# Editing a minibinder against D108-specific protein

The target is D108-specific protein: MKKSKLLISTIISLFVLTASSVNHAQEKDFDPEVAADAVLRSAGIDPDKSVANKAPASGFWTCHGIRMHMGVDMGSWTDLDTGELYTQIETGQIDEQDKDEKIKGTDYLYALTRNPAVIKYFIVDKSGKNLYIRDDVNIFKTYKCKRN

The starting binder is: QHISLTDKEFEELMAFLKENFAQMLKEAKGSPEGMQEVKDLITKRRDYAAEVGPGDKNMVQVHTFLDILLEKTPN

In silico complex, binder last:
């Protein structure tokens, strides 16, 4: 049966529950990047030569103590310590007319998916490669994120 | 609306996703249209995990895996 792309969304819900009888040696530390690389390598694709269209500010960051993964299209990010997901709700431009802003570029607003009243703000500078998180209280204060 | 996975269910789901996407990528190699179809499926599964999985450590790892797979899948 090679119609697997038609069945995958239902399989996540249904076949996980029905196929759960297998006992495998379990490692406690799952690494999603290692898993993705293994899939690509088994398909004969070198994951280190990927040139997929991705936002330059996507990937793994630590932003003012938050360990996170920013999605390839900037559309969502995951807090790696809490397991919570944030979804983009708005973008804006920060230019020279914005006198109170130290960082010019693109402002990204994310809502916590489980409680959309909780908002996190990021700035990507004009280079597109540097990510900043705004302070939760004083939004004009920013912290430069460190790429992991 | 929300899905929570035991560690065993997570391992079984990951094994299934890894095998299926590896096979689809093998079949699509050398076909730009085929590669786009696989990328569209990865995207749909990532978005579903994002819809139903917030707050569950294992579902967040599924989401992150699919996002990285999409990032690294060539055209």
């Amino acid at each position: 049966m090679k119609k697997s792309k038609l069945l995958i969304s239902t399989i996540i819900s249904l076949f996980v529950l029905t196929a759960s009888s297998v006992n495998h040696a379990q490692e406690k530390d799952f690494d999603p990047e290692v898993a993705a690389d293994a899939v690509l390598r088994s398909a004969g694709i070198d994951p280190d030569k990927s040139v997929a269209n991705k936002a330059p500010a996507s990937g793994f960051w630590t932003c003012h103590g938050i360990r996170m993964h920013m999605g390839v299209d900037m559309g969502s990010w995951t807090d790696l310590d809490t397991g919570e997901l944030y979804t983009q709700i708005e973008t804006g431009q920060i230019d020279e007319q914005d006198k109170d802003e130290k960082i010019k570029g693109t402002d990204y607003l994310y809502a916590l998916t489980r409680n959309p009243a909780v908002i996190k703000y990021f700035i990507v500078d004009k280079s597109g490669k540097n990510l900043y998180i705004r302070d939760d209280v004083n939004i004009f204060k920013t912290y430069k994120c460190k790429r992991n | 609306q929300h899905i929570s996975l035991t560690d065993k269910e997570f391992e079984e789901l990951m094994a299934f996703l890894k095998e299926n996407f590896a096979q689809m990528l093998k079949e699509a190699k050398g076909s730009p249209e085929g590669m786009q179809e696989v990328k569209d499926l990865i995207t749909k599964r990532r978005d579903y995990a994002a819809e139903v999985g917030p707050g569950d450590k294992n579902m967040v790892q599924v989401h992150t895996f699919l996002d990285i797979l999409l990032e690294k899948t060539p055209n």

The structures and binding effects described here, however plausible, are computed predictions rather than measurements.

## Design 1: E11F

With E11F, predicted binding stays about the same. In the binder's first helix, Glu11 only grazes target Gln26 and Glu27. Phenylalanine also brushes target Phe30 but remains peripheral, while the helix loses contacts with target Ser4, Ile8 and Ile11. The edit is not kept.

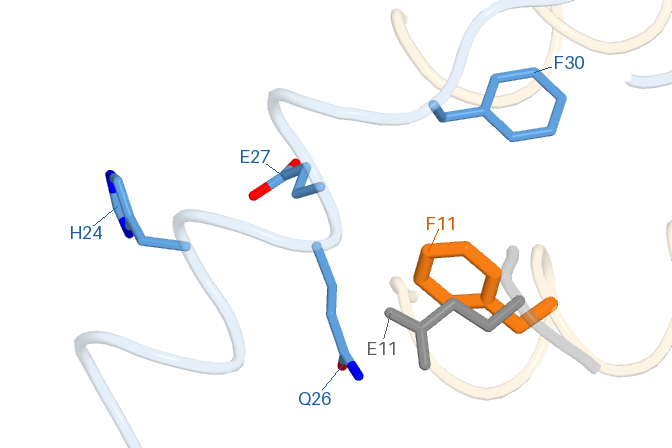
E11F near target Gln26, Glu27 and Phe30, with the old side chain gray, the new one orange and target residues blue. Throughout, dashed lines are the polar contacts of just the one model drawn; some don't hold up in repeat predictions, and the text doesn't count them.

## Design 2: K44F/F65L

K44F/F65L is predicted to make this a far tighter binder than the starting design. Position 44, in the second helix, has no stable target contact before or after. In the third helix, Phe65 lies against target Pro32, Ala35, Ala36 and Val39, whereas leucine meets only the alanines.

The binder shifts, bringing its Glu9, Leu13 and Leu41 against target Leu17, Leu14 and Thr10, respectively. The smaller side chain may let it settle better, but neither edit is tested alone. Both are carried forward.

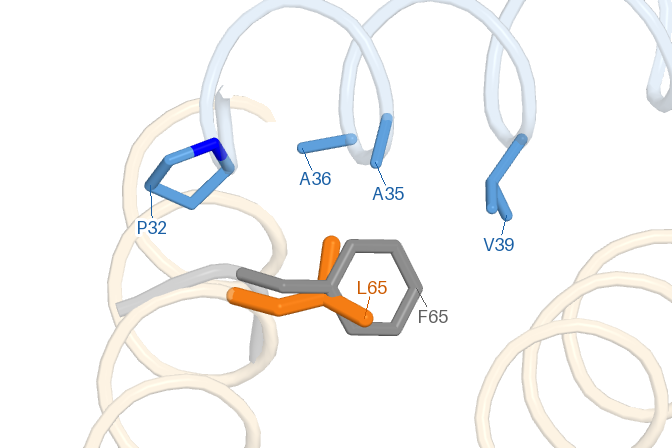
F65L beside target Pro32, Ala35, Ala36 and Val39.

## Design 3: K18M

With K18M present, the binder's hold is expected to loosen greatly. Both lysine and methionine at this first-helix position rest against target Ala35 and Val39, so local packing does not explain the result. Elsewhere, contacts with target Thr10 and Thr113 disappear. Lys18 stays.

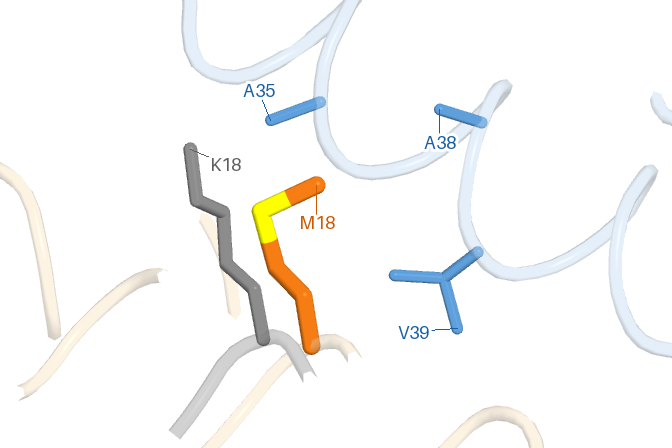
K18M beside target Ala35, Ala38 and Val39.

## Design 4: R45H/K72E

After R45H/K72E, the binder is predicted to bind more loosely. In its second helix, histidine loses the hydrogen bond from Arg45 to the backbone of target Thr10. In its third, Lys72 forms salt bridges with target Glu33 and Asp37, and glutamate instead puts a negative charge beside them. Repulsion is a plausible cause, though either edit could contribute. Neither is kept.

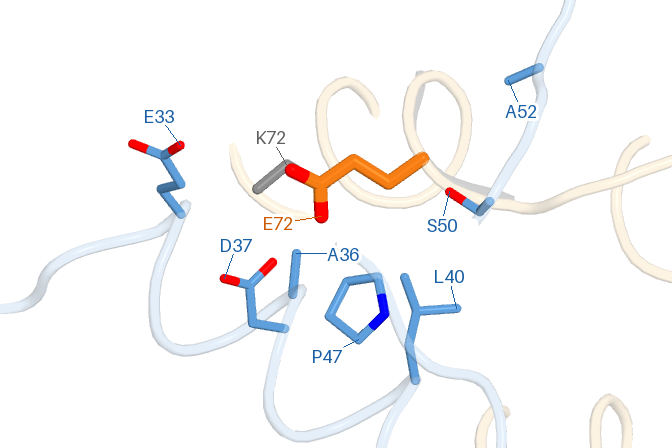
K72E beside target Glu33, Asp37, Leu40 and Ser50.

## Design 5: A22G/T64S

The A22G/T64S change sharply decreases the binder's predicted affinity. Position 22, in the first helix, skims target Val39, Ser42 and Ala43 either way. In the third helix, Ser64 preserves threonine's hydrogen bond to target Thr78 but, lacking the methyl group, loses the packing against it. Glycine may also destabilize its helix. The effects cannot be separated, and both edits are dropped.

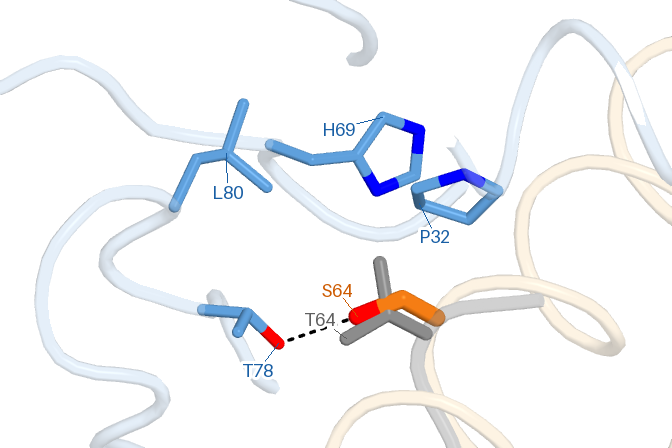
T64S among target Pro32, His69, Thr78 and Leu80.

## Design 6: L41V

Relative to the best design so far, L41V reduces predicted binding. From the second helix, Leu41 reaches target Thr10, which the shorter valine does not. The binder shifts and loses hydrogen bonds to target Gly44 and Thr113. Shorter reach or valine's poorer fit to a helix may be responsible. Leu41 stays.

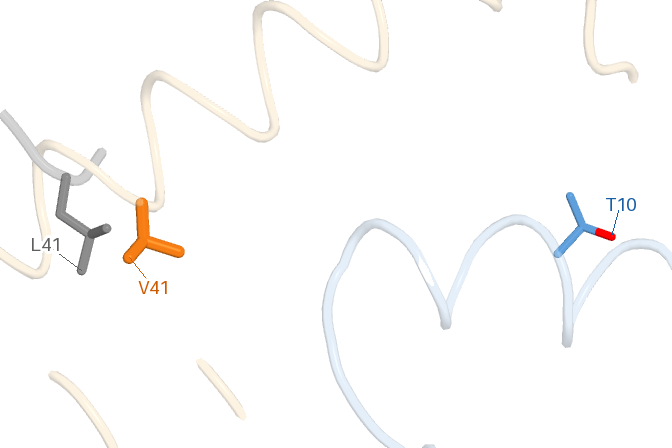
L41V beside target Thr10.

## Design 7: E71I

With E71I, predicted binding goes down steeply. Glu71, in the binder's third helix, forms a salt bridge with target Lys54 and a hydrogen bond with target His69. Isoleucine retains only the contact with target Val72, and the binder moves. Nonpolar contact apparently cannot replace these polar interactions, and the edit is discarded.

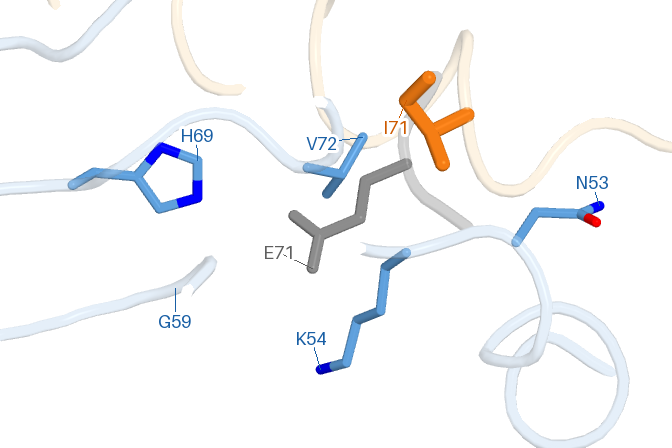
E71I near target Lys54, His69 and Val72.

## Design 8: E37L/P74F

E37L/P74F is expected to make a far looser binder than the best design so far. Beforehand, the binder's second-helix Glu37 has no lasting target contact, while Pro74, in its closing loop, leans on target Ile45. The variant cannot be placed reliably on the target, so its contacts offer no explanation. Both edits are dropped.

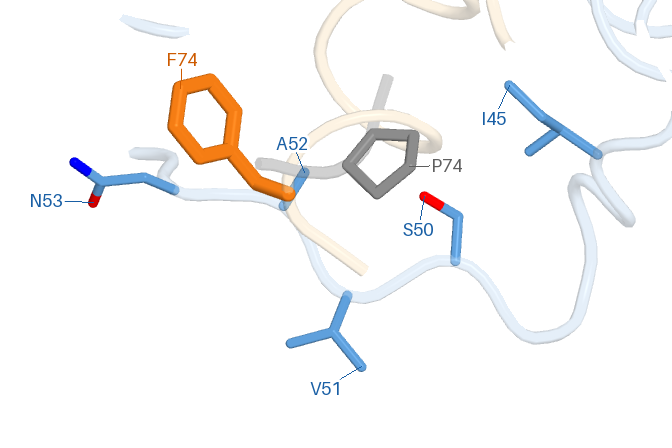
P74F, with the variant laid onto the earlier design's pose, near target Ile45, Ser50 and Ala52.

## Design 9: P74Q

With P74Q in place, the modelled hold on the target loosens greatly. Glutamine gives up the loop's contact with target Ile45 and only brushes target Ala52 and Asn53. The binder shifts, and new contacts elsewhere do not appear to compensate. Proline's compact, rigid ring may hold this loop in position, and it is retained.

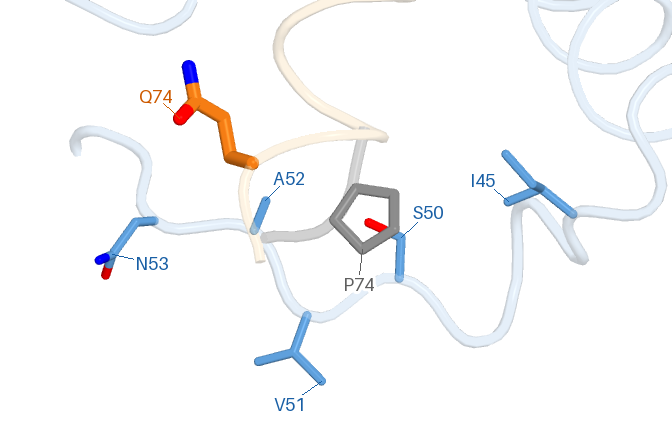
P74Q near target Ile45, Ala52 and Asn53.

## Design 10: F10V/N20Y

After F10V/N20Y, the binder is expected to bind less tightly. Both positions lie in its first helix. Valine loses the aromatic contact of Phe10 with target Phe30, while Tyr20, replacing an asparagine with no steady partner, scarcely reaches target Leu7. The exchange may be unfavorable, but neither edit is isolated, and neither is kept.

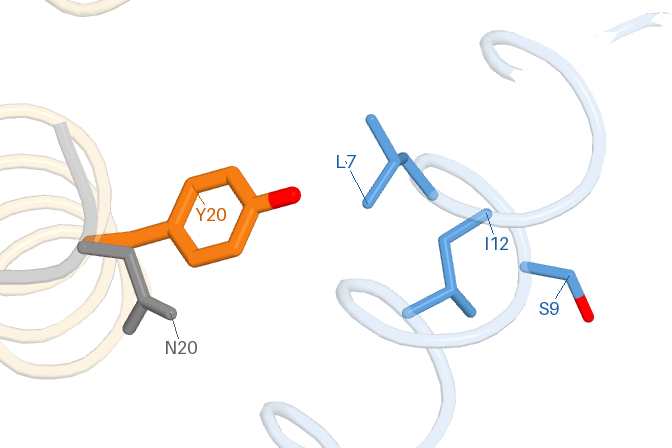
N20Y near target Leu7, Ser9 and Ile12.

## Design 11: F10L/P74E

The F10L/P74E change greatly decreases computed affinity. Binder Leu10 still meets target Phe30, but Glu74 leaves target Ile45 for glancing contacts with target Val51, Ala52 and Asn53. The resemblance to P74Q suggests that losing proline is the main cost. The pair is discarded.

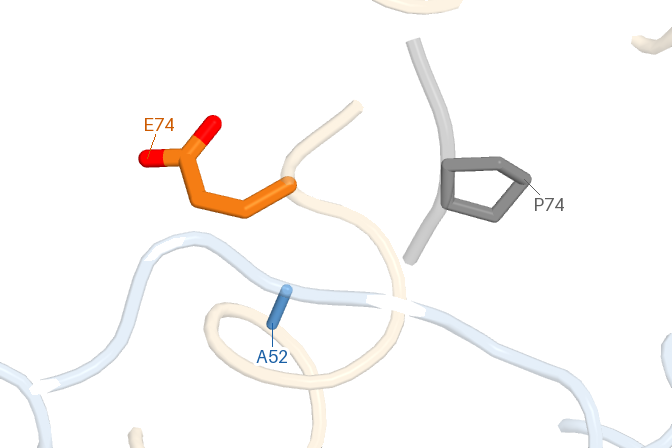
P74E near target Ala52, with the old binder laid onto the new pose.

## Design 12: L13W/K72Q

Relative to the best design so far, L13W/K72Q strongly reduces predicted binding. In the first helix, tryptophan meets target Phe15 where leucine meets target Leu14. Binder Gln72 keeps the contact with target Leu40 and the backbone hydrogen bond to target Ser50, but forms no salt bridges. Together with K72E, this suggests that the positive charge matters, although each comes with a second edit. Leu13 and Lys72 stay.

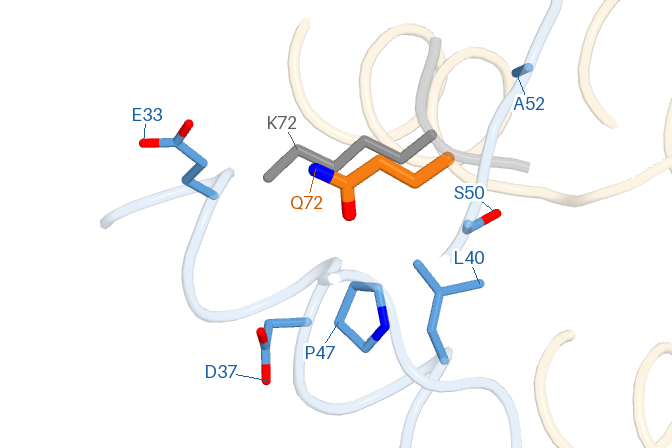
K72Q beside target Glu33, Asp37, Leu40 and Ser50.

## Design 13: F10L/K29Y

With F10L/K29Y, predicted binding essentially stays put. This time binder Leu10 loses its hold on target Phe30. In the loop after the first helix, Tyr29 still touches target Ile45 but lacks lysine's hydrogen bonds to the backbone of target Ala43 and Gly44. The lost contacts seem dispensable here, unless the edits offset each other. Neither is adopted.

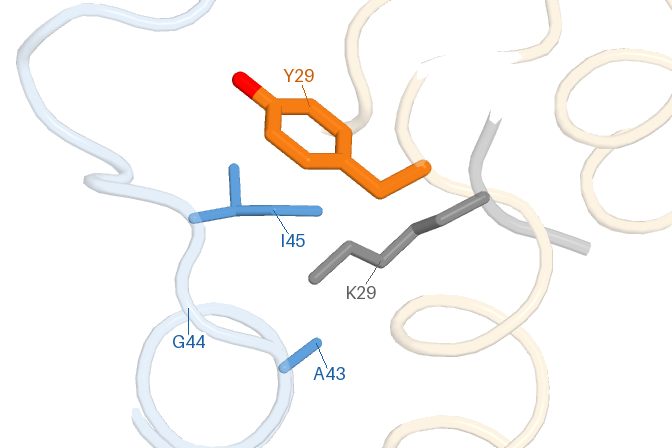
K29Y beside target Ala43, Gly44 and Ile45.

## Design 14: G55E

G55E is predicted to make a tighter binder than the best design so far. In the loop before the third helix, Gly55 has no persistent target contact, whereas glutamate lies against target Arg114. Their opposite charges may help, although no salt bridge is seen. The gain comes despite lost contacts with target Thr10, Leu14 and Leu17, so similar losses need not explain earlier setbacks. G55E is carried forward.

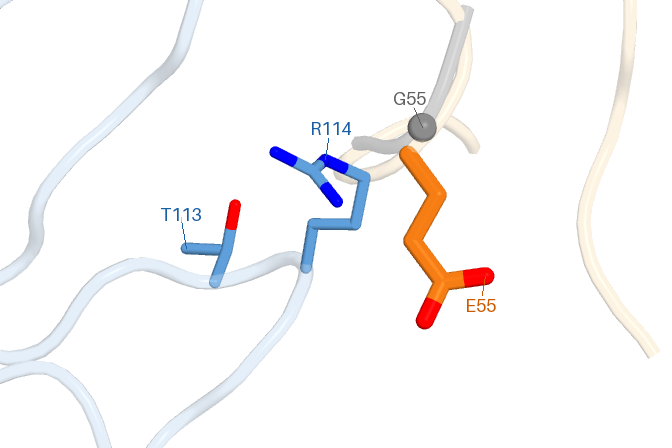
G55E beside target Thr113 and Arg114.

## Design 15: K18M/L65F

With K18M/L65F present, the binder's hold is expected to loosen. Its Met18 keeps lysine's contacts, and the restored Phe65 regains target Pro32 and Val39. More contact thus need not mean better predicted binding. Because K18M is already unfavorable alone, the decline cannot be assigned to phenylalanine. Both edits are dropped.

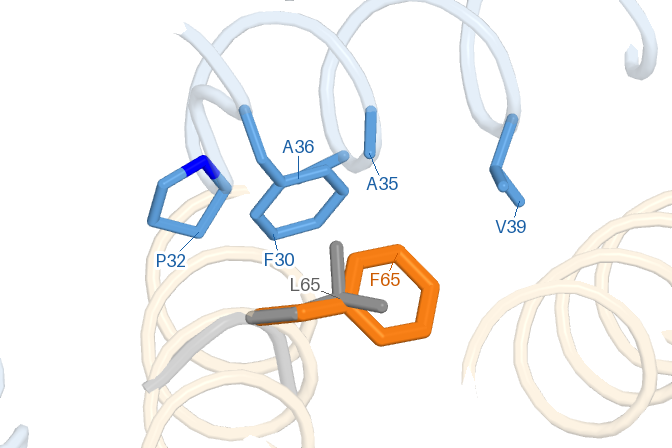
L65F beside target Pro32, Ala35, Ala36 and Val39.

## Design 16: R45L/P54G

After R45L/P54G, the binder is predicted to bind more tightly. Its Arg45 by now only grazes target Phe15, while leucine settles against target Ile11, plausibly a better match for this nonpolar helix face. In the loop, Gly54 gives up proline's packing against target Thr113 but preserves the backbone hydrogen bond.

Binder Leu13 and Tyr48 also gain contacts with target Leu14 and Phe15, and binder Lys57 hydrogen bonds to the backbone of target Thr82. Either edit could be responsible, and both are kept.

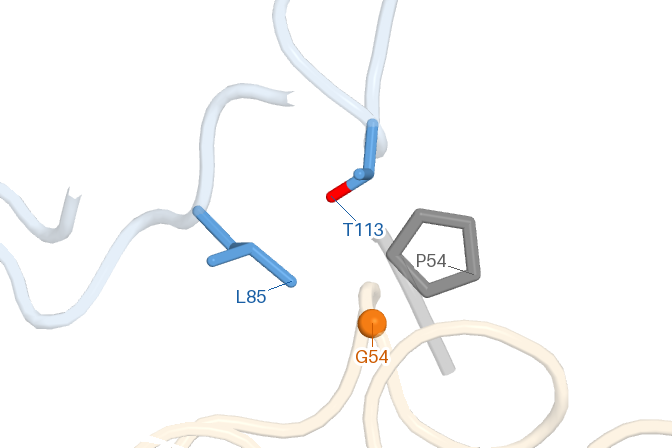
P54G near target Leu85 and Thr113.

## What the target wants from a binder

The best design overall carries K44F/R45L/P54G/G55E/F65L and is predicted to bind far better than the start, with a confidently modelled interface.

Its sequence is: QHISLTDKEFEELMAFLKENFAQMLKEAKGSPEGMQEVKDLITFLRDYAAEVGGEDKNMVQVHTLLDILLEKTPN

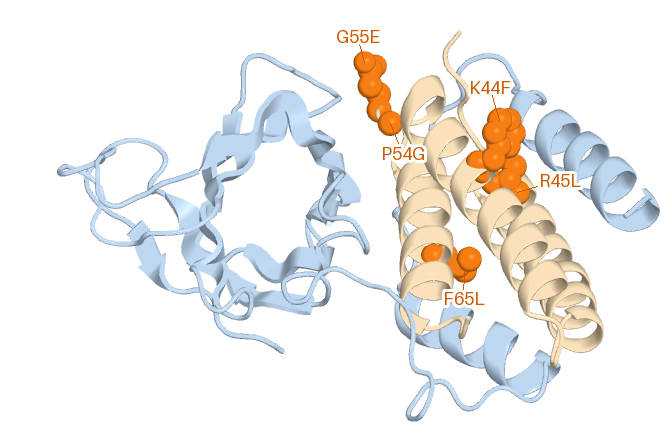
The final complex, with the target pale blue, the binder pale orange and side chains that differ from the start as orange spheres.

The binder's third helix carries much of the interface, with Leu65, Ile68 and Leu69 covering the target helix from Pro32 to Leu40. Around this nonpolar center, the predictions favor matched polar partners: positive Lys72 for target Glu33 and Asp37, negative Glu71 for target Lys54 and His69, and possibly Thr64 for target Thr78.

Elsewhere in the binder, they favor Lys18 and Leu41, proline at 74 against target Ile45, and glutamate at 55 beside target Arg114. Phe44 with Leu65, and Leu45 with Gly54, are supported only as pairs.

The predictions argue against methionine at 18, valine at 41, replacing Pro74, and removing the charges at 71 or 72.